The target was the ribonuclease VapC from Cyanophyceae, with the sequence: MKVLFDTSVLVAAFEVSHPRHYVCLPWLQQAQEKKMDGCFSTHTFAELYSVLTRLPVRPPISPAIAQRLINENLHFFTAIPLTADDYQQAIASMVTLNLPGGGIFDALIAQAALKAEVDILLTLNPSHFTRLGADLAQRVQVPS

The starting design was a 70-residue minibinder: SEPERLLAEAKRDAKAFLQEMQEQAESGGISAETLRRYARIVSKEADRIKSLELFYVALRLEGMAEELDQ

Backbone model:
Amino acid sequence: MKVLFDTSVLVAAFEVSHPRHYVCLPWLQQAQEKKMDGCFSTHTFAELYSVLTRLPVRPPISPAIAQRLINENLHFFTAIPLTADDYQQAIASMVTLNLPGGGIFDALIAQAALKAEVDILLTLNPSHFTRLGADLAQRVQVPS
Amino acid sequence: SEPERLLAEAKRDAKAFLQEMQEQAESGGISAETLRRYARIVSKEADRIKSLELFYVALRLEGMAEELDQ
């Protein structure tokens, strides 16, 4: 079973005080134990760093701590690269759906999931992805 | 022993354990040196049992020590 983890699930798993920590963490543990094929978009490296270092927690997560969280957790995962063609396909899908604005970043994650032919796109924000098309929508799952 | 009690508390309730450590750090009730020692104890156990949660706990203890050094 191939599972793509979006940034929301990874942030929740990394942060013990997150309200969804205990439903997200077991999914990461199963990927670490190789009970599933965990993957993530290469865009997620940058997004995780940005979110983690800006998370409103005490103490703040420093750049050095964020780097360690990213590097020491995600080497158990397969990184799905995004090429210029993948970006162009994500933009084309936004044009077809007539969706302006920041949804493009969700479309990049969706492009990675479809390109890798994942069984599950795991997210805490299902409506951000289900609106992108029926094929993707049937793959979207929320940790519980 | 202190290491055994520390690990038992972290394993029982990681959120409550970190909240207590943060409160002690903010009140001056624990030193950066002690927080780093706790982080090493927890990190070693995390590696031994392959616990992602204990790994995150150890990193948060290191972050608290960094904040105190500022």

The site on the target comprised a helical surface, including Phe14, His21, Tyr22, Leu25, Leu28 and Gln29, a neighbouring face from Ile65 to Asn73, and loops at Glu15 to Ser17 and Val57 to Ile61. The binder met it with helices 2 and 4. All structures and outcomes described here were computed from models of the interface, not measured. Each mutation was made in the binder, on the best design so far (the template), and the partners named for binder residues belong to the target.

The first design carried p.Glu53Phe in helix 4, where the glutamate had hydrogen-bonded to His21 and Tyr22 and rested against Tyr22 and Leu25. The mutation was predicted to worsen binding greatly. Phenylalanine touched Val16 and Leu25 but could form no side-chain hydrogen bond, which suggested that this spot needed a polar partner.

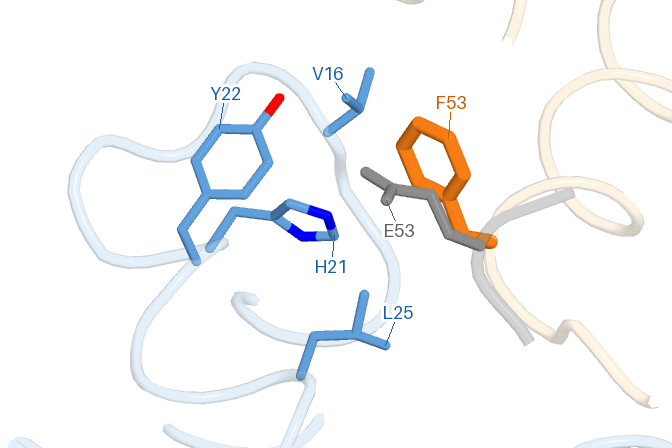
The p.Glu53Phe site with target Val16, His21, Tyr22 and Leu25, showing the old side chain in gray, the new one in orange and target residues in blue. These views use one predicted model apiece and draw its polar contacts as dashes; the text counts only contacts that most of the models share.

In p.Tyr56Val, the replaced tyrosine had lain against Ala13, Phe14 and Leu69 and hydrogen-bonded to Asn73. Binding, as modelled, worsened. Valine reached only Phe14, and was probably too short to fill the space or stand in for the hydroxyl group.

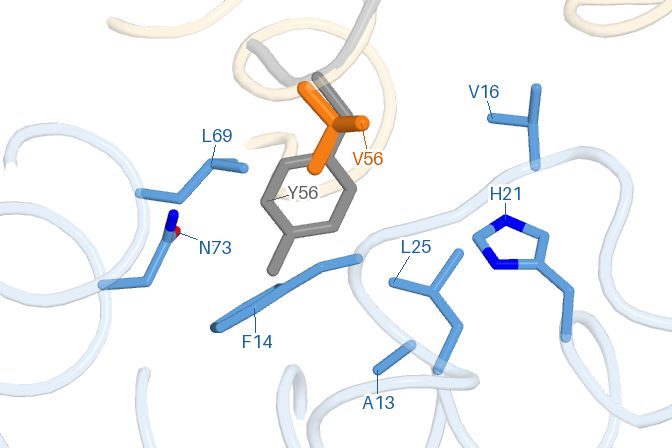
The p.Tyr56Val site with target Ala13, Phe14, Leu69 and Asn73.

The mutation p.Glu53Gln returned to the glutamate that bonded to His21 and Tyr22. The computed verdict was essentially unchanged binding. Glutamine kept the hydrogen bond to His21 and the contact with Leu25, although it let go of Tyr22. The bond to His21 therefore seemed to matter more than the negative charge. The template kept Glu53.

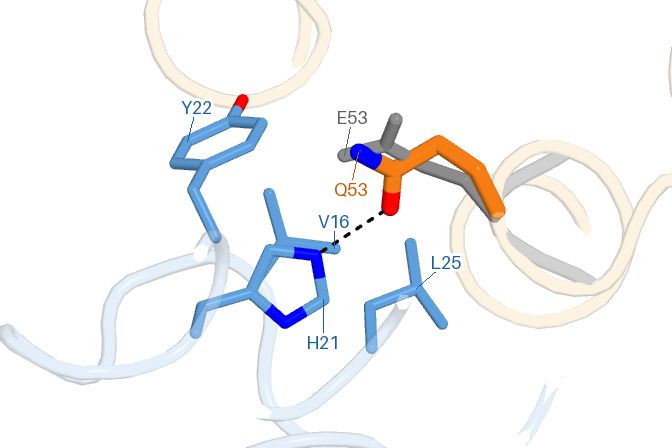
The p.Glu53Gln site with target His21, Tyr22 and Leu25.

In helix 2, p.Gln22Glu altered a glutamine that had leaned on Arg58. This change was expected to weaken binding sharply. Despite its complementary charge, the glutamate hardly met Arg58, and binder Arg60 lost its hydrogen bond to the Pro59 backbone. Placing a charge against this loop without forming a salt bridge may have been costly.

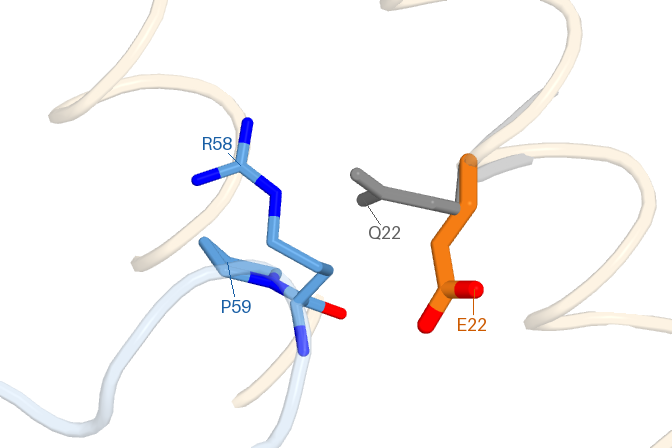
The p.Gln22Glu site with target Arg58 and Pro59.

With p.Tyr56Trp, a larger ring replaced the tyrosine that sat among Ala13, Phe14, Leu69 and Asn73. Predicted binding was much worse. Tryptophan hydrogen-bonded to the Phe14 backbone and touched Phe14, Glu15, Ile61 and Leu69, but binder Leu18, Leu52 and Glu53 each lost some packing. Its bulk may have disturbed the seating of the surrounding interface.

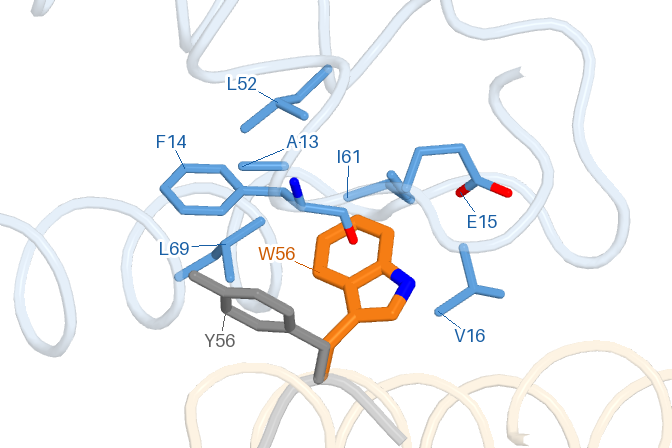
The p.Tyr56Trp site with target Phe14, Glu15, Ile61 and Leu69.

The design with p.Arg60Gln replaced a helix 4 arginine that had formed a salt bridge with Glu15 and hydrogen bonds to the backbone of Arg58 and Pro59. The modelled verdict was reduced binding. Glutamine bonded to the backbone of Pro59 and Pro60, but the salt bridge was gone, and binder Leu52 slipped from Gln29 and Gln32 towards Phe14 and Asn73. Loss of the charge pair was a plausible cause.

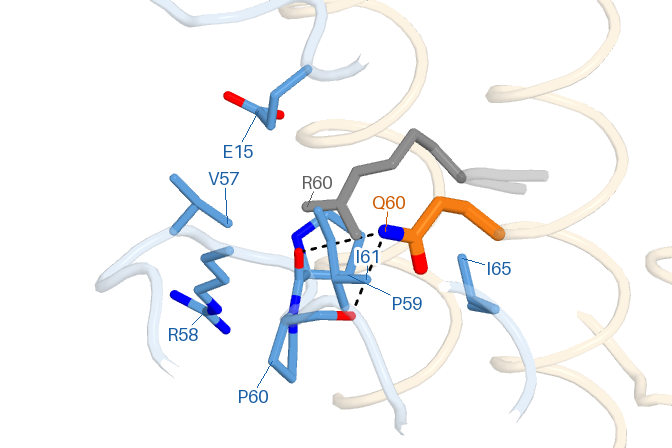
The p.Arg60Gln site with target Glu15, Arg58, Pro59 and Pro60.

Near the start of helix 4, p.Leu52Glu changed a leucine that had nestled against Leu25, Leu28, Gln29 and Gln32. The mutation was computed to impair binding severely. Glutamate retained only Gln32, presumably because a carboxylate was poorly suited to the nonpolar patch formed by the target's leucines.

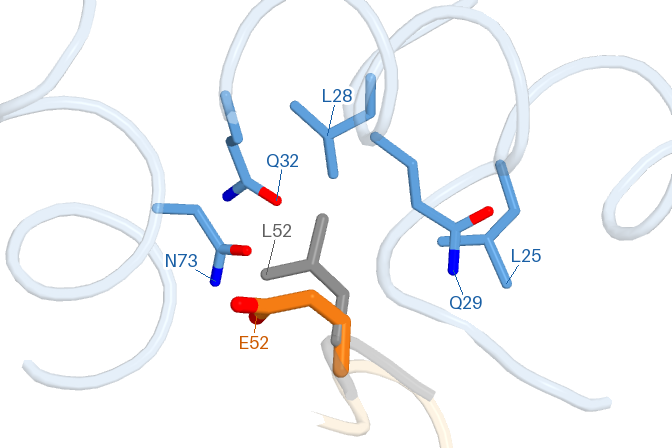
The p.Leu52Glu site with target Leu25, Leu28, Gln29 and Gln32.

The mutation p.Tyr56Arg put a long, charged side chain where tyrosine had contacted Ala13, Phe14, Leu69 and Asn73. Binding was predicted to fall steeply. The model gave no reliable placement, so no new contacts could be assigned. A positive charge probably fitted badly in these largely nonpolar surroundings.

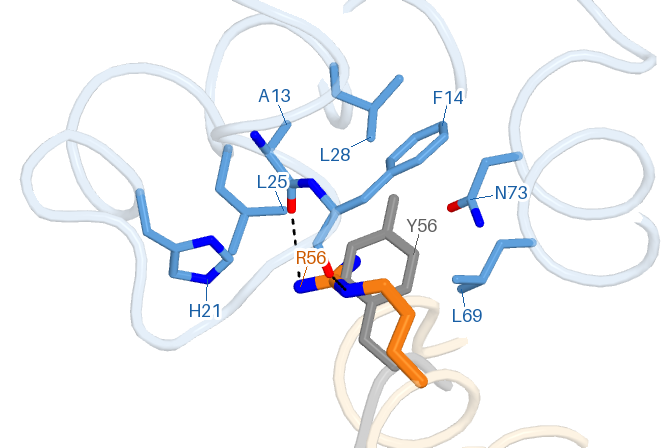
The p.Tyr56Arg site with target Ala13, Phe14, Leu69 and Asn73.

In p.Leu52Pro, proline replaced the leucine that covered Leu25, Leu28, Gln29 and Gln32. The computed verdict was improved binding, and this design became the template. Proline kept Leu25, Leu28 and Gln29, and its compact, nonpolar ring may have suited both that patch and the first turn of a helix, where proline is well tolerated. The rest of the interface also shifted. Binder Ala14 took over from Leu18 against Val16, Glu53 reached Val16, and Phe55 reached Arg68. Tyr56 left Ala13 and Asn73 and now hydrogen-bonded to Glu15, while Arg60 no longer showed its salt bridge to that residue.

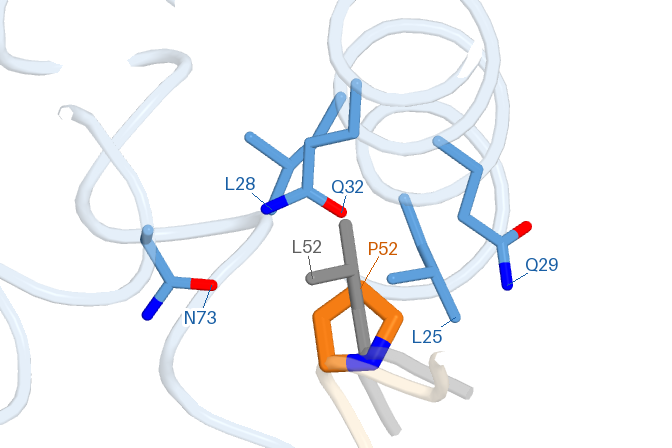
The p.Leu52Pro site with target Leu25, Leu28, Gln29 and Gln32.

On the Pro52 template, p.Gln19Glu altered a helix 2 residue that had no consistent partner. The mutation was predicted to leave binding much as it was. Glutamate likewise stayed clear of the target, as expected for a position outside the interface, and it was not retained.

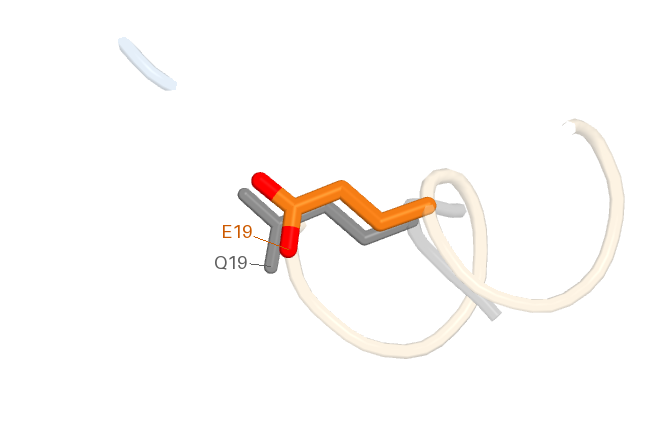
The p.Gln19Glu site, with no target residue near enough to be drawn.

The mutation p.Tyr56Phe removed the hydroxyl from a tyrosine that now touched Phe14, Glu15, Val16 and Leu69 and hydrogen-bonded to Glu15. Modelled binding worsened markedly. The ring settled among Ala13, Phe14, His21, Leu28, Leu69 and Asn73, and binder Arg60 regained its salt bridge to Glu15 while losing Ile61. This extensive packing did not compensate, which suggested that the hydroxyl helped hold the ring in a favourable position.

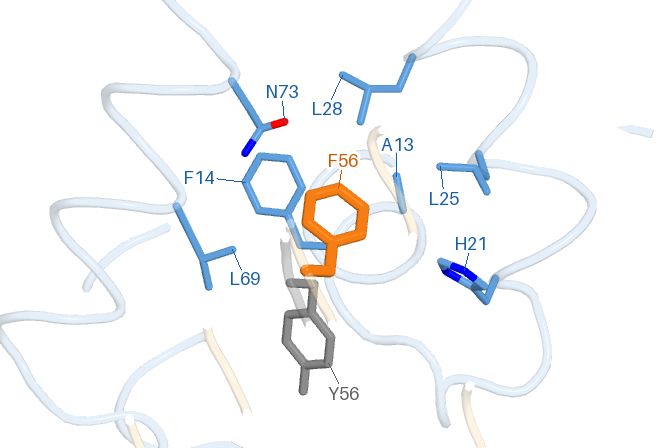
The p.Tyr56Phe site with target Ala13, Phe14, His21, Leu28, Leu69 and Asn73.

The neighbouring mutation p.Phe55Ile replaced a ring that had lain across Arg68, Leu69 and Glu72. The predicted verdict was little change in binding. Isoleucine touched only Glu72, and binder Leu59 lost Ile65, so the full reach of the ring appeared dispensable when another hydrophobic residue took its place. The template kept Phe55.

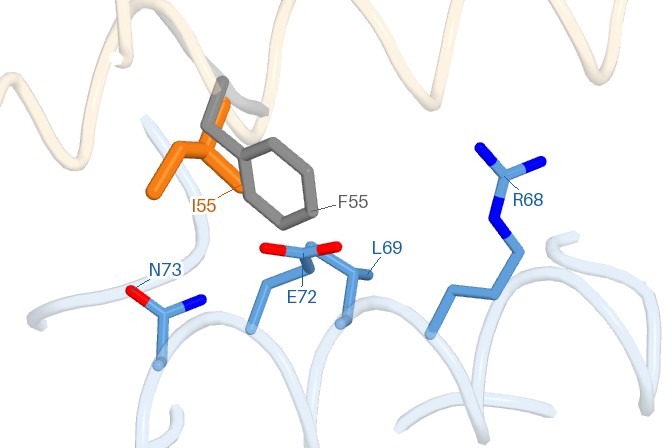
The p.Phe55Ile site with target Arg68, Leu69 and Glu72.

With p.Pro52Tyr, an aromatic side chain replaced the proline resting on Leu25, Leu28 and Gln29. This was computed to weaken binding. Tyrosine reached towards Phe14, Val16 and His21, keeping Leu25 and bonding to the Phe14 backbone. Meanwhile binder Glu53 lost its hydrogen bond to His21, and binder Ala14 and Lys15 came away from Val16 and Ser17. The large ring apparently gained its contacts at the expense of these others.

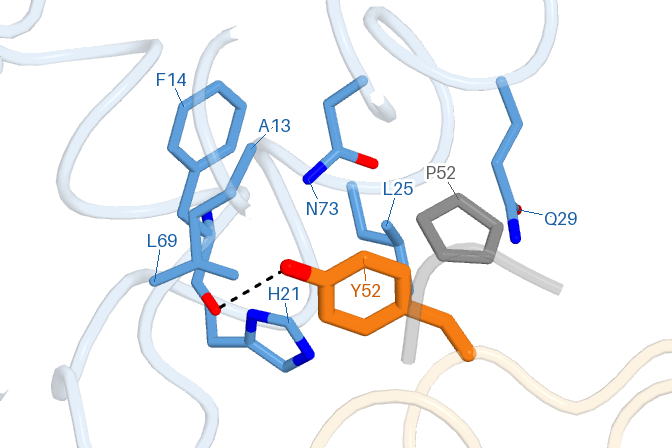
The p.Pro52Tyr site with target Phe14, His21, Leu25 and Gln29.

In helix 2, p.Lys15Ile changed a lysine that had touched Ser17. Binding in the model worsened. Isoleucine met both Val16 and Ser17, but binder Ala14 lost Val16, Pro52 lost Leu28 and Phe55 lost Arg68. A stiff, branched side chain may have nudged the binder out of position where the flexible lysine had not.

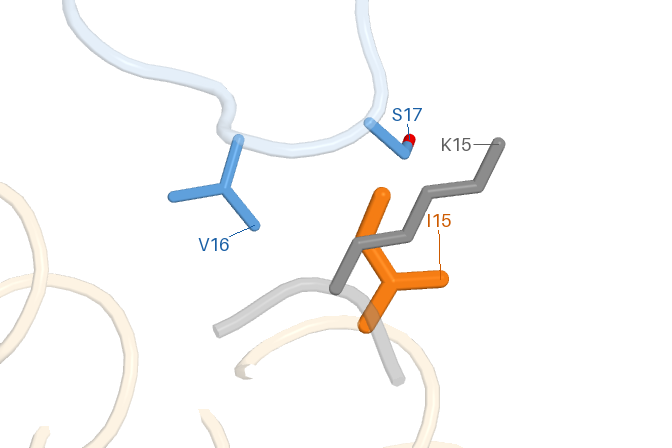
The p.Lys15Ile site with target Val16 and Ser17.

Further along that helix, p.Glu26Tyr replaced a glutamate that had formed a salt bridge with Arg58. The computed verdict was roughly unchanged binding, and the template stayed as it was. Tyrosine found no lasting partner, so the bridge had probably contributed little, as is common for charge pairs exposed to water.

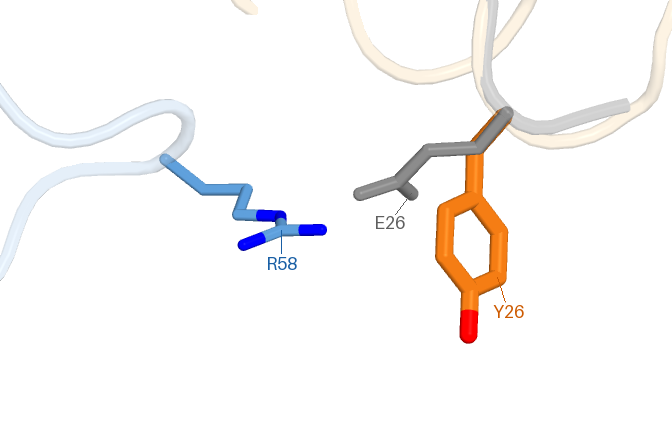
The p.Glu26Tyr site with target Arg58.

The design with p.Glu62Trp altered a helix 4 glutamate that had been paired with Arg68. The mutation was predicted to have little effect on binding. Tryptophan made no stable contact with the target, suggesting that this salt bridge was also expendable and that added bulk offered nothing here. Glu62 was kept.

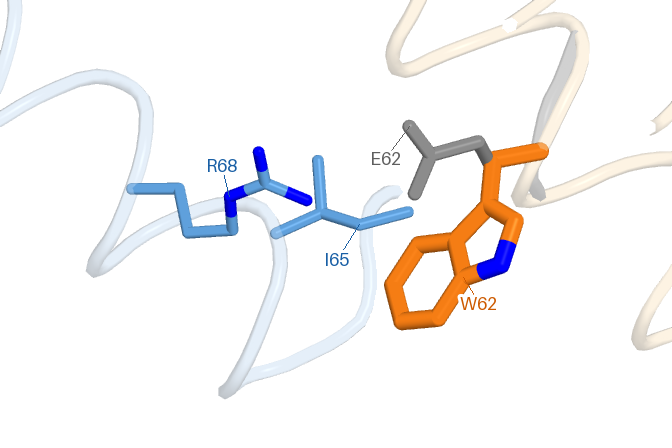
The p.Glu62Trp site with target Ile65 and Arg68.

The mutation p.Arg60Gln was then made on the Pro52 template, where the arginine touched Val57 and Ile61 and hydrogen-bonded to the backbone of Arg58 and Pro59. Predicted binding improved, and the design with Pro52 and Gln60 became the template. Glutamine lay against Pro59 and bonded to its backbone, while binder Tyr56 lost contact with Phe14. The contacts alone did not explain the gain. The contrast with the earlier result may have arisen because arginine had no salt bridge to give up in this background, so that a shorter, neutral donor could serve the loop.

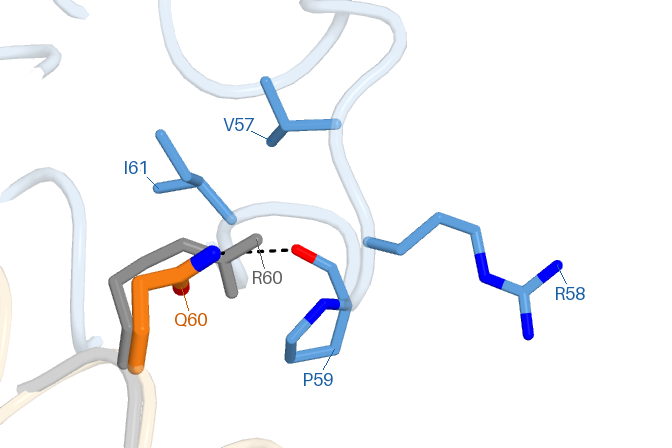
The p.Arg60Gln site on the Pro52 template with target Val57, Arg58, Pro59 and Ile61.

On this template, p.Gln22Trp replaced the glutamine lying against Arg58. The modelled verdict was about the same binding. Tryptophan kept Arg58 and added Pro59 without evident benefit, and it was not carried forward. Taken with the glutamate result, this suggested that the position tolerated size better than negative charge.

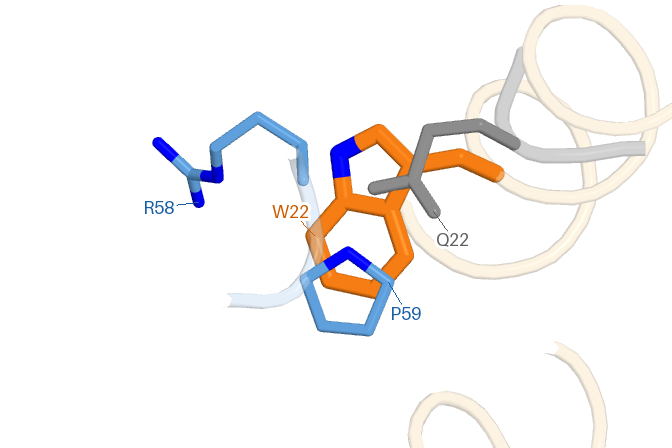
The p.Gln22Trp site with target Arg58 and Pro59.

In p.Phe55Asn, a small polar residue replaced the ring spanning Arg68, Leu69 and Glu72. This change was expected to worsen binding. Asparagine hydrogen-bonded to Glu72 and Asn73, and binder Tyr56 regained Phe14. Since isoleucine had been tolerated, the likely shortcoming was the loss of hydrophobic character, perhaps compounded by the weak preference of asparagine for helices.

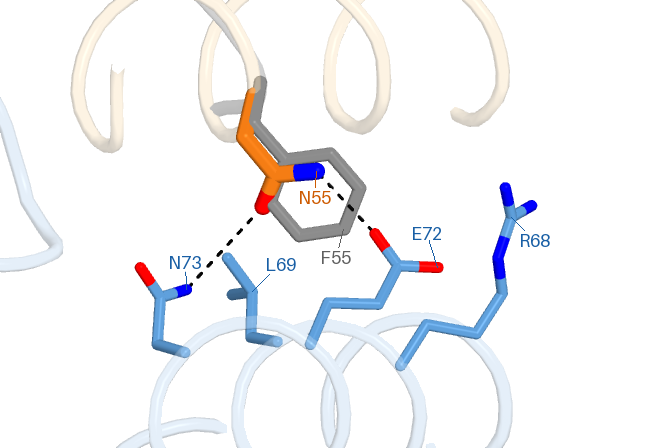
The p.Phe55Asn site with target Arg68, Leu69, Glu72 and Asn73.

The best design overall was p.Leu52Pro + p.Arg60Gln. It was predicted to bind far better than the starting design, and its interface was modelled with confidence. Its sequence was: SEPERLLAEAKRDAKAFLQEMQEQAESGGISAETLRRYARIVSKEADRIKSPELFYVALQLEGMAEELDQ

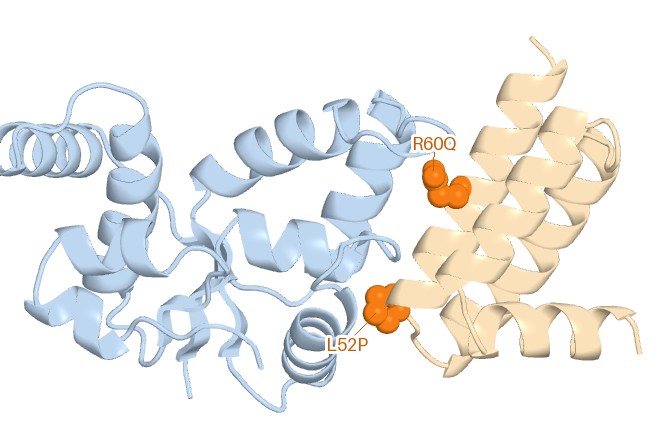
The final complex, with the target in pale blue, the binder in pale orange and the side chains that differ from the start as orange spheres.

Taken together, the predictions favoured a binder anchored by helix 4. Position 52 was best served by a compact, nonpolar proline against target Leu25 and Leu28, and poorly by glutamate or tyrosine. Position 53 called for a polar residue, glutamate or glutamine, able to bond to target His21, and position 55 for a hydrophobic one beside target Glu72. Position 56 was the most demanding, since every replacement tried fell short of tyrosine with its ring and hydroxyl. At position 60, glutamine bonded to the target Pro59 backbone was preferred alongside Pro52, whereas arginine was preferred alongside Leu52. Binder Leu59, against target Ile65, Arg68 and Leu69, and binder Met64 and Glu67, against target Pro59, completed this face but were not varied.

In helix 2, the models favoured lysine over isoleucine at position 15 and an uncharged residue at position 22. Position 19 and the salt bridges from positions 26 and 62, each changed separately, mattered little. The changes to avoid, according to the predictions, were charge at positions 52 and 56, negative charge at 22, a purely nonpolar ring at 53, a small polar residue at 55, and bulk that won new contacts by displacing those of neighbouring residues.